# A nanobody against an Armatimonadota alpha/beta hydrolase

A tryptophan in a helix was the most distinctive residue of the site on the target, an alpha/beta hydrolase family protein from Armatimonadota. Nearby loops contributed further aromatic rings and a run of aspartates. No binding measurements entered this work; every structure and outcome was predicted.

Target sequence: MSNKSTLILHGWGGNKPEHWQEHLAATLTAAGQTVHYPKLPEPTAPNLELWIAGQEAAFAAAGDPDNLTVVCHSLGAITYLHVASRATAKLAERVLLVAPPYVVPGIPPWSAPATVDTFFPPPLNADAIAKAATVTHLVGGNDDDYATWEQMETYAKRLGIECTMLPGAGHISPYWGYGKWEWVENWCLGSAELPPVAKK

Starting nanobody: QVQLVETGGGLVQAGGSLRLSCAASGNIFSIPVMGWFRQAPGKQRELVAAIFRDGISNYADSVKGRFTISRDNTKGSVYLQMNSLKPEDTAVYYCAAAVLYPGRDSVTYWGRGTQVTVSS

Folding the sequences together gives this model.
């Protein structure tokens, strides 16, 4: 029986109680798994270096990378790319990048919140990603408001990782029907395999 | 395609409040982002606040903490609650809606505008 643990990394604004990451944390905790779910600072006005430091602290606290699964959503996935690019040792066994956004800083008039611009472009360092985790996988919708599937597919190609498109999944968030996401819970519990499967 | 109609503008004393409303008609369920821009005499049009259909919002620094944007996706309506109004907020306020192409310009629809005047 391995000492499996999960690190959950939220995106901009943190999560409301109905978010699949909240459900995931609850399900894994009820099943007796160690769950790390840090609250990153000022989630509606995020600072890149503080978010990097927050994730780095969470990896240090989790330890035992050979038994760690990491599930990143949105800006949390972008922040992980920064963290992995700086890492000097393996961070995790499995990493899931869910719905990473694509932002070009300074494009008016509908710029993302100005503080988000500083997260982009993320480093796309294939060697660093391969060293940081044994398996890294990207999943996204074909109708996300913050990135096209082509842009997410380009991230995956640049990172040298596999990716999965879930039709109609949008930003993979509660608005898109991703309150509870059975596949990700089962995957973190060890009873489901890649590739990711859409909500029920 | 999309038509936008603003209401709620007017004259108010400094320190007061106004609530702007914008009703969208047409293909409203496909609109990723709605928001408010303003243009004061002699100035360029500037973003005041934007809200995505998932509730994520963005504010100009000059209005943070004083203005609140909200959105009713079922009605296709967007609202701007403006508190602690200052004479510098005097402008024509435009409702806007956009189909975004991430990393590129968007297709934007504009309302006719509503005048907000804040007297000292």

Residues were numbered sequentially along each chain, not by an antibody scheme. In the starting model, the binder's Val33, Phe37, Ala50, Ala96, Ala98 and Thr108 surrounded the target's Trp110, while CDR2 lay across its Trp12, Asp145, Tyr146, Tyr175 and Trp176. Each variant was made from, and compared with, the best design so far, termed the reference. All substitutions were in the binder.

## CDR2 and CDR3 along the target's loops

Tryptophan in place of Arg53 in CDR2 was predicted to be highly unfavorable. The arginine had formed a salt bridge with the target's Asp145 and packed against its Tyr175 and Trp176. The variant yielded no reliable pose, suggesting that an aromatic ring could not replace the long, charged side chain.

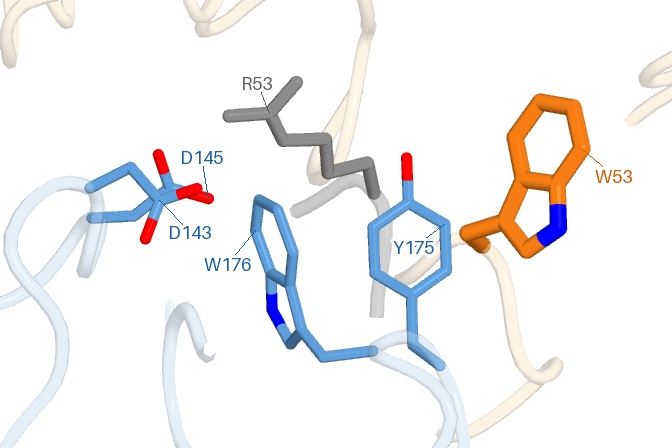
Tryptophan in place of Arg53 near the target's Asp145, Tyr175 and Trp176, with the old side chain gray, the new one orange and target residues blue. The close-ups each come from a single predicted structure, whose polar contacts are dashed; the text counts only contacts that most of the models share.

With aspartate in place of Ser57 in CDR2, predicted binding was about equivalent to the reference, which was retained. A glancing contact with the target's Trp12 gave way to one with its Thr44, as befitted a peripheral position.

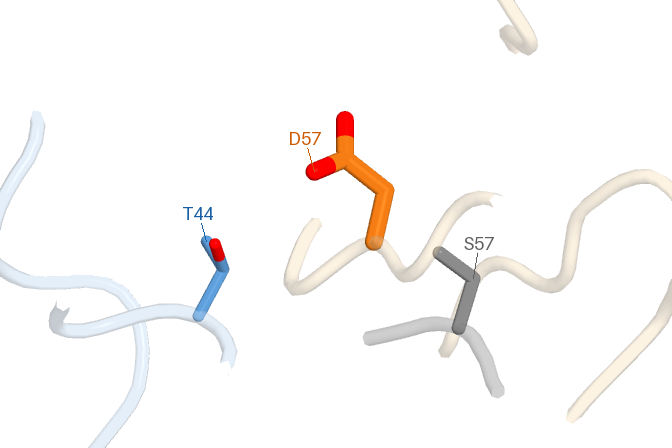
Aspartate in place of Ser57, with the target's Thr44.

Isoleucine in place of Pro102 in CDR3 was a predicted regression. The proline had only grazed the target's Thr148, whereas isoleucine packed against its Tyr146. The binder's Val107 reached the target's Trp110, but its Thr108 lost a hydrogen bond to that ring. Removing proline may have relaxed a useful loop shape.

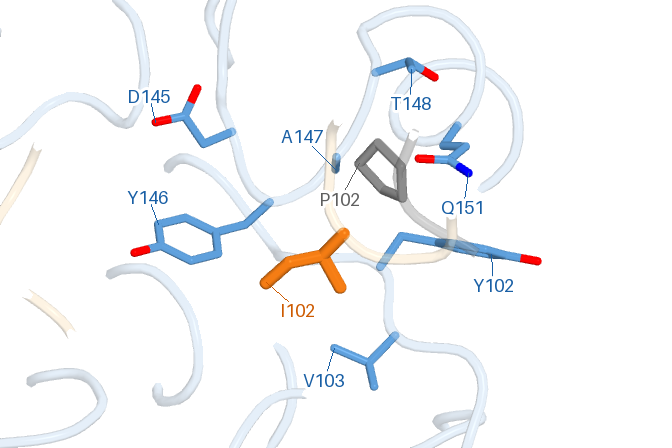
Isoleucine in place of Pro102, near the target's Tyr146, Ala147 and Thr148.

## Between Trp110 and Asp145 of the target

Leucine in place of Ala98 in CDR3 strongly disfavored binding in the model. Alanine had rested directly on the target's Trp110, and no dependable pose emerged with leucine, probably for lack of room.

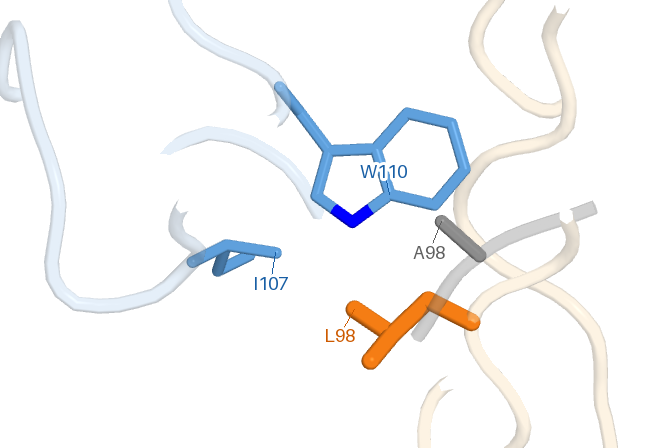
Leucine in place of Ala98, beside the target's Ile107 and Trp110.

With aspartate in place of Arg53, the binder's predicted hold loosened sharply. The complex could not be modelled with confidence, but a short acid would presumably forfeit the salt bridge and repel the target's Asp145. As with tryptophan, the positive charge had been removed.

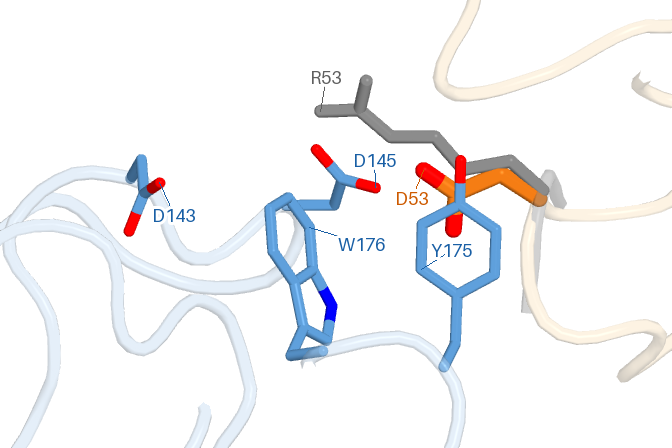
Aspartate in place of Arg53, laid onto the reference pose near the target's Asp143, Asp145, Tyr175 and Trp176.

Threonine in place of both Met34 and Ile56, together with glutamate in place of Thr108, was computed to be very unfavorable. Met34 had brushed the target's Trp110, Ile56 had packed on its Trp12, and Thr108 had both packed against and hydrogen-bonded to Trp110. No credible pose remained, and the loss could not be assigned to any one substitution.

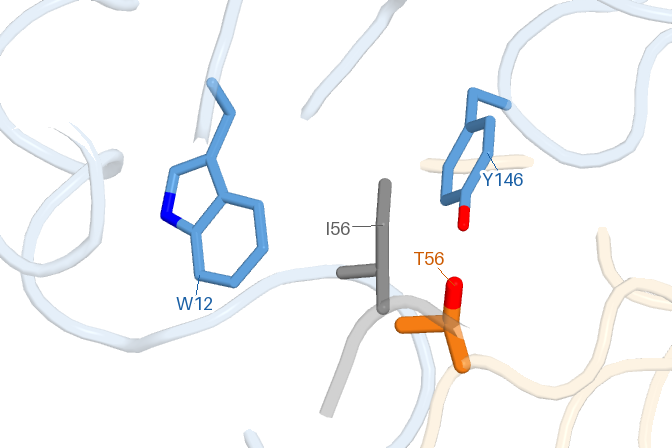
Threonine in place of Ile56, with the target's Trp12 and Tyr146.

Tyrosine in place of Pro32 in CDR1 gave weaker predicted binding than the reference. Proline had lain against the target's Asp145, and the variant's pose was uncertain. The larger ring may have crowded this spot or altered the loop.

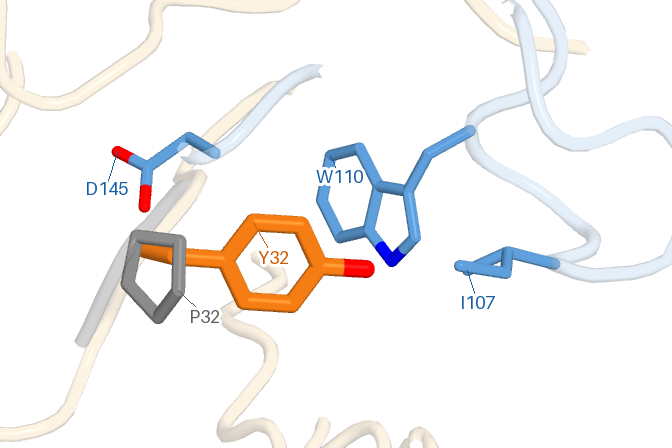
Tyrosine in place of Pro32, near the target's Ile107, Trp110 and Asp145.

Serine in place of Ala98 was a predicted improvement and became the reference. Serine kept the packing on the target's Trp110, probably because it added little bulk. The binder's Val107 gained contact with that ring while its Thr108 lost its hydrogen bond. The same exchange had accompanied the poorer Ile102 variant, so it did not by itself explain the gain.

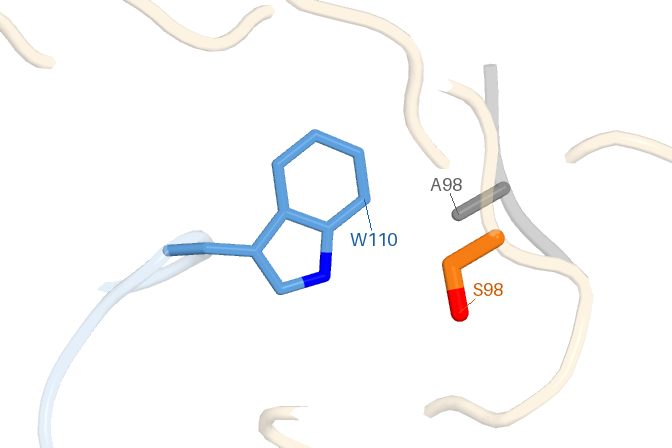
Serine in place of Ala98, against the target's Trp110.

Threonine in place of Ser98 was predicted to disfavor binding strongly. Although it hydrogen-bonded to the target's Trp110, the pose shifted: the binder's Val107 left that ring, and its Pro102 left the target's Tyr146 and Ala147. Like leucine, threonine was apparently too bulky, here by a single methyl group.

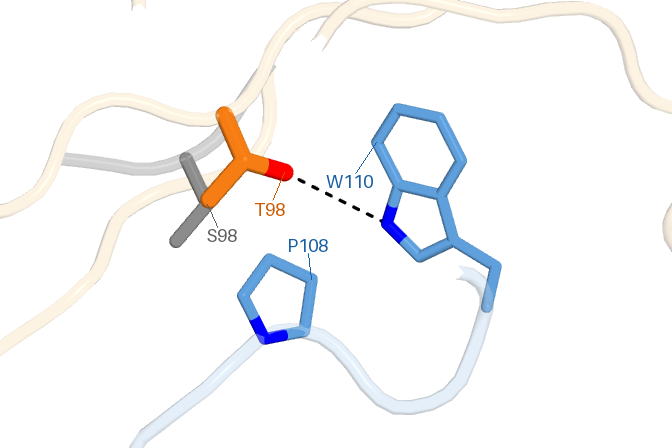
Threonine in place of Ser98, with the target's Pro108 and Trp110.

## The CDR loops around the rim and Tyr146 of the target

With serine in place of Phe29, lysine in place of Leu100 and threonine in place of Ser106, the modelled hold tightened, and all three were carried forward. Positions 29 and 100 made no stable target contact before or after, and position 106 continued to skim the target's Trp110. The contacts therefore offered no explanation, and no single substitution could be credited.

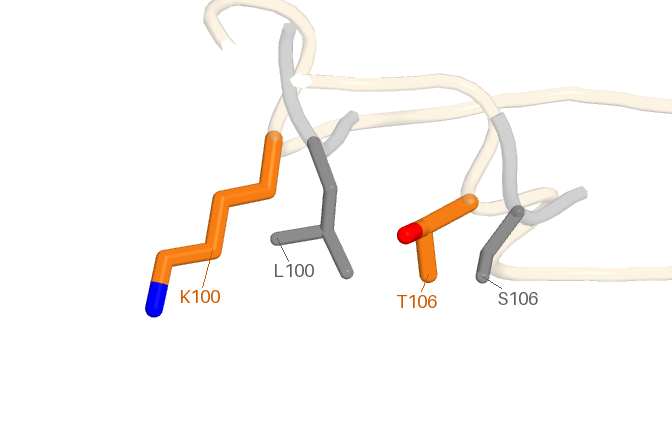
Threonine in place of Ser106 and lysine in place of Leu100, with no target residue close enough to draw.

Asparagine in place of Phe52 in CDR2 was predicted to be favorable and was kept. Packing against the target's Ser111, Asp145 and Tyr146 was exchanged for a hydrogen bond to Tyr146. The binder's Asp54 gave up its own bond to Tyr146 and bonded instead to the target's Ser173 and, through its backbone, Lys16, while Arg53 bonded to the target's Tyr175. The smaller amide seemed to let CDR2 settle into a polar network, outweighing packing lost by the binder's Ala96 and Pro102.

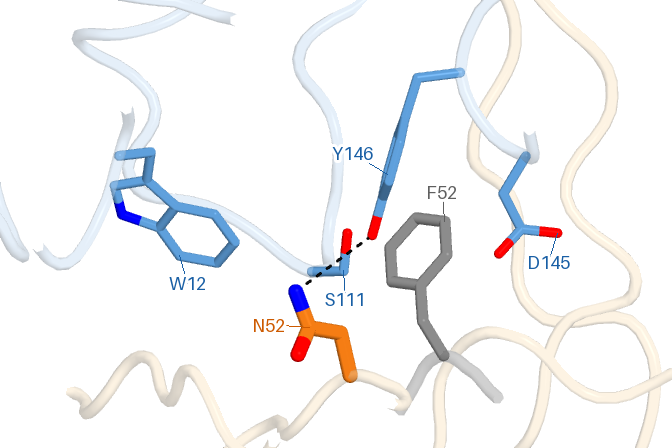
Asparagine in place of Phe52, among the target's Trp12, Ser111, Asp145 and Tyr146.

Isoleucine in place of both Val33 and Gly35, with lysine in place of Pro102, gave weaker computed binding than the reference. Position 33 kept the target's Ser111 but lost its Trp110, position 35 still only grazed Trp110, and Lys102 no longer packed on the target's Ala147 and Thr148. The binder's Ala50 also left Trp110, and its Asn52 lost the bond to Tyr146. New contacts with the target's Lys16 and Tyr175 evidently did not compensate, though no substitution could be singled out.

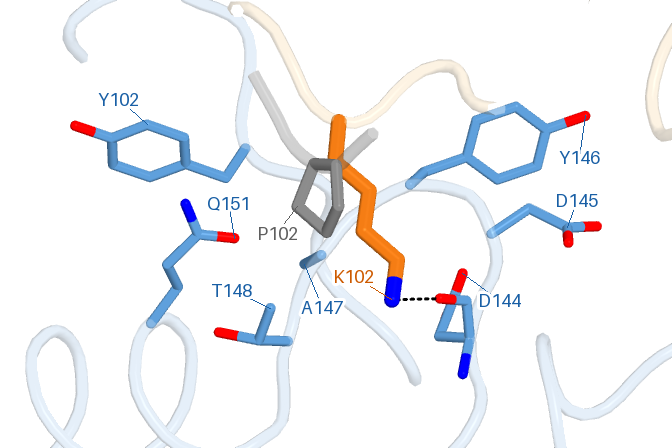
Lysine in place of Pro102, near the target's Tyr102, Ala147 and Thr148.

Glutamate in place of Val107 in CDR3 was a predicted improvement and was adopted. Valine had packed on the target's Trp110, whereas glutamate made no lasting contact. The pose shifted so that the binder's Ala96 returned to Trp110, its Ser98 traded a hydrogen bond with that ring for packing on the target's Pro108, and its Lys100 formed a salt bridge with Asp145. The benefit was probably indirect, arising from this rearrangement.

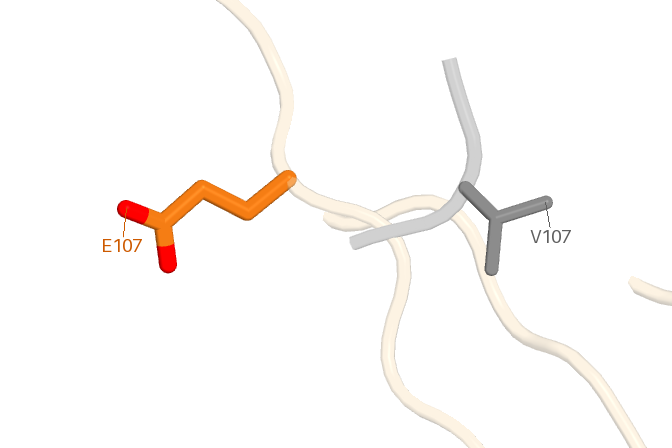
Glutamate in place of Val107, with the previous binder laid onto the new pose and no target residue close enough to draw.

## The tip of CDR2

Serine in place of Gly55 had an essentially neutral influence on predicted binding and was not retained. Both residues made only marginal contact with the target's Lys16.

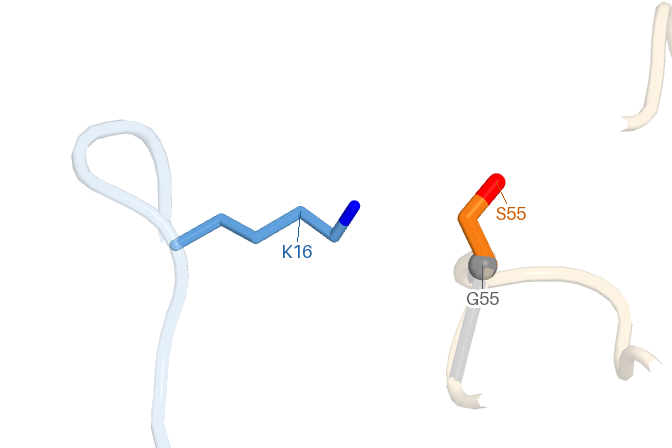
Serine in place of Gly55, with the target's Lys16.

With serine in place of Asp54, the predicted hold loosened greatly. Aspartate had hydrogen-bonded to the target's Ser173 and the backbone of its Tyr175, while also packing on that tyrosine. No trustworthy pose was obtained; a shorter, neutral serine probably could not satisfy both partners.

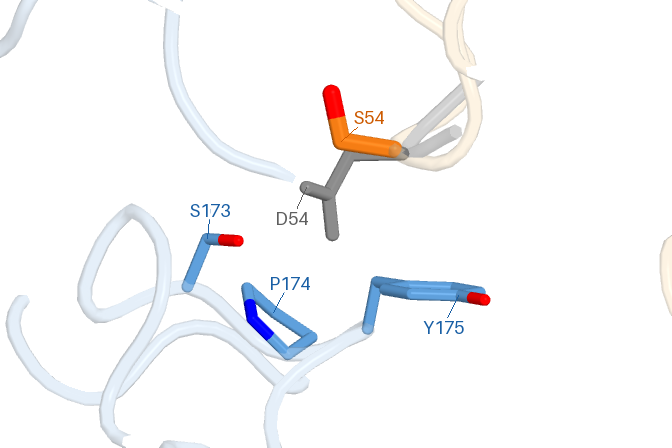
Serine in place of Asp54, laid onto the reference pose beside the target's Ser173, Pro174 and Tyr175.

## What the predictions favored

The best design was the Glu107 variant, which also carried Ser29, Asn52, Ser98, Lys100 and Thr106. Its interface was modelled confidently, and its predicted binding was far better than that of the start.

Best design: QVQLVETGGGLVQAGGSLRLSCAASGNISSIPVMGWFRQAPGKQRELVAAINRDGISNYADSVKGRFTISRDNTKGSVYLQMNSLKPEDTAVYYCAASVKYPGRDTETYWGRGTQVTVSS

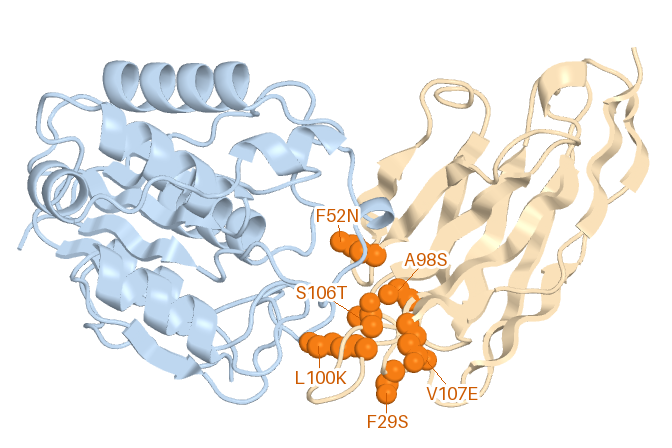
The final complex, with the target pale blue, the binder pale orange and side chains differing from the start as orange spheres.

The predictions favored a largely nonpolar cradle for the target's Trp110, formed by the binder's Val33, Phe37, Leu47, Ala50 and Ala96, with a small serine alongside at position 98. The target's Asp145 was met by positive charges from Arg53 and Lys100. CDR2 supplied closely placed hydrogen bonds, from Asn52 to the target's Tyr146, from Asp54 to its Ser173 and Tyr175, and from Asn58 to the backbone around Trp110, while Ile56 covered its Trp12.

The models favored glutamate over valine at binder position 107 and tolerated the small polar substitutions tried at 55 and 57. They argued against branched side chains at 98, against giving up Arg53 or Asp54, and, more tentatively, against replacing the prolines at 32 and 102.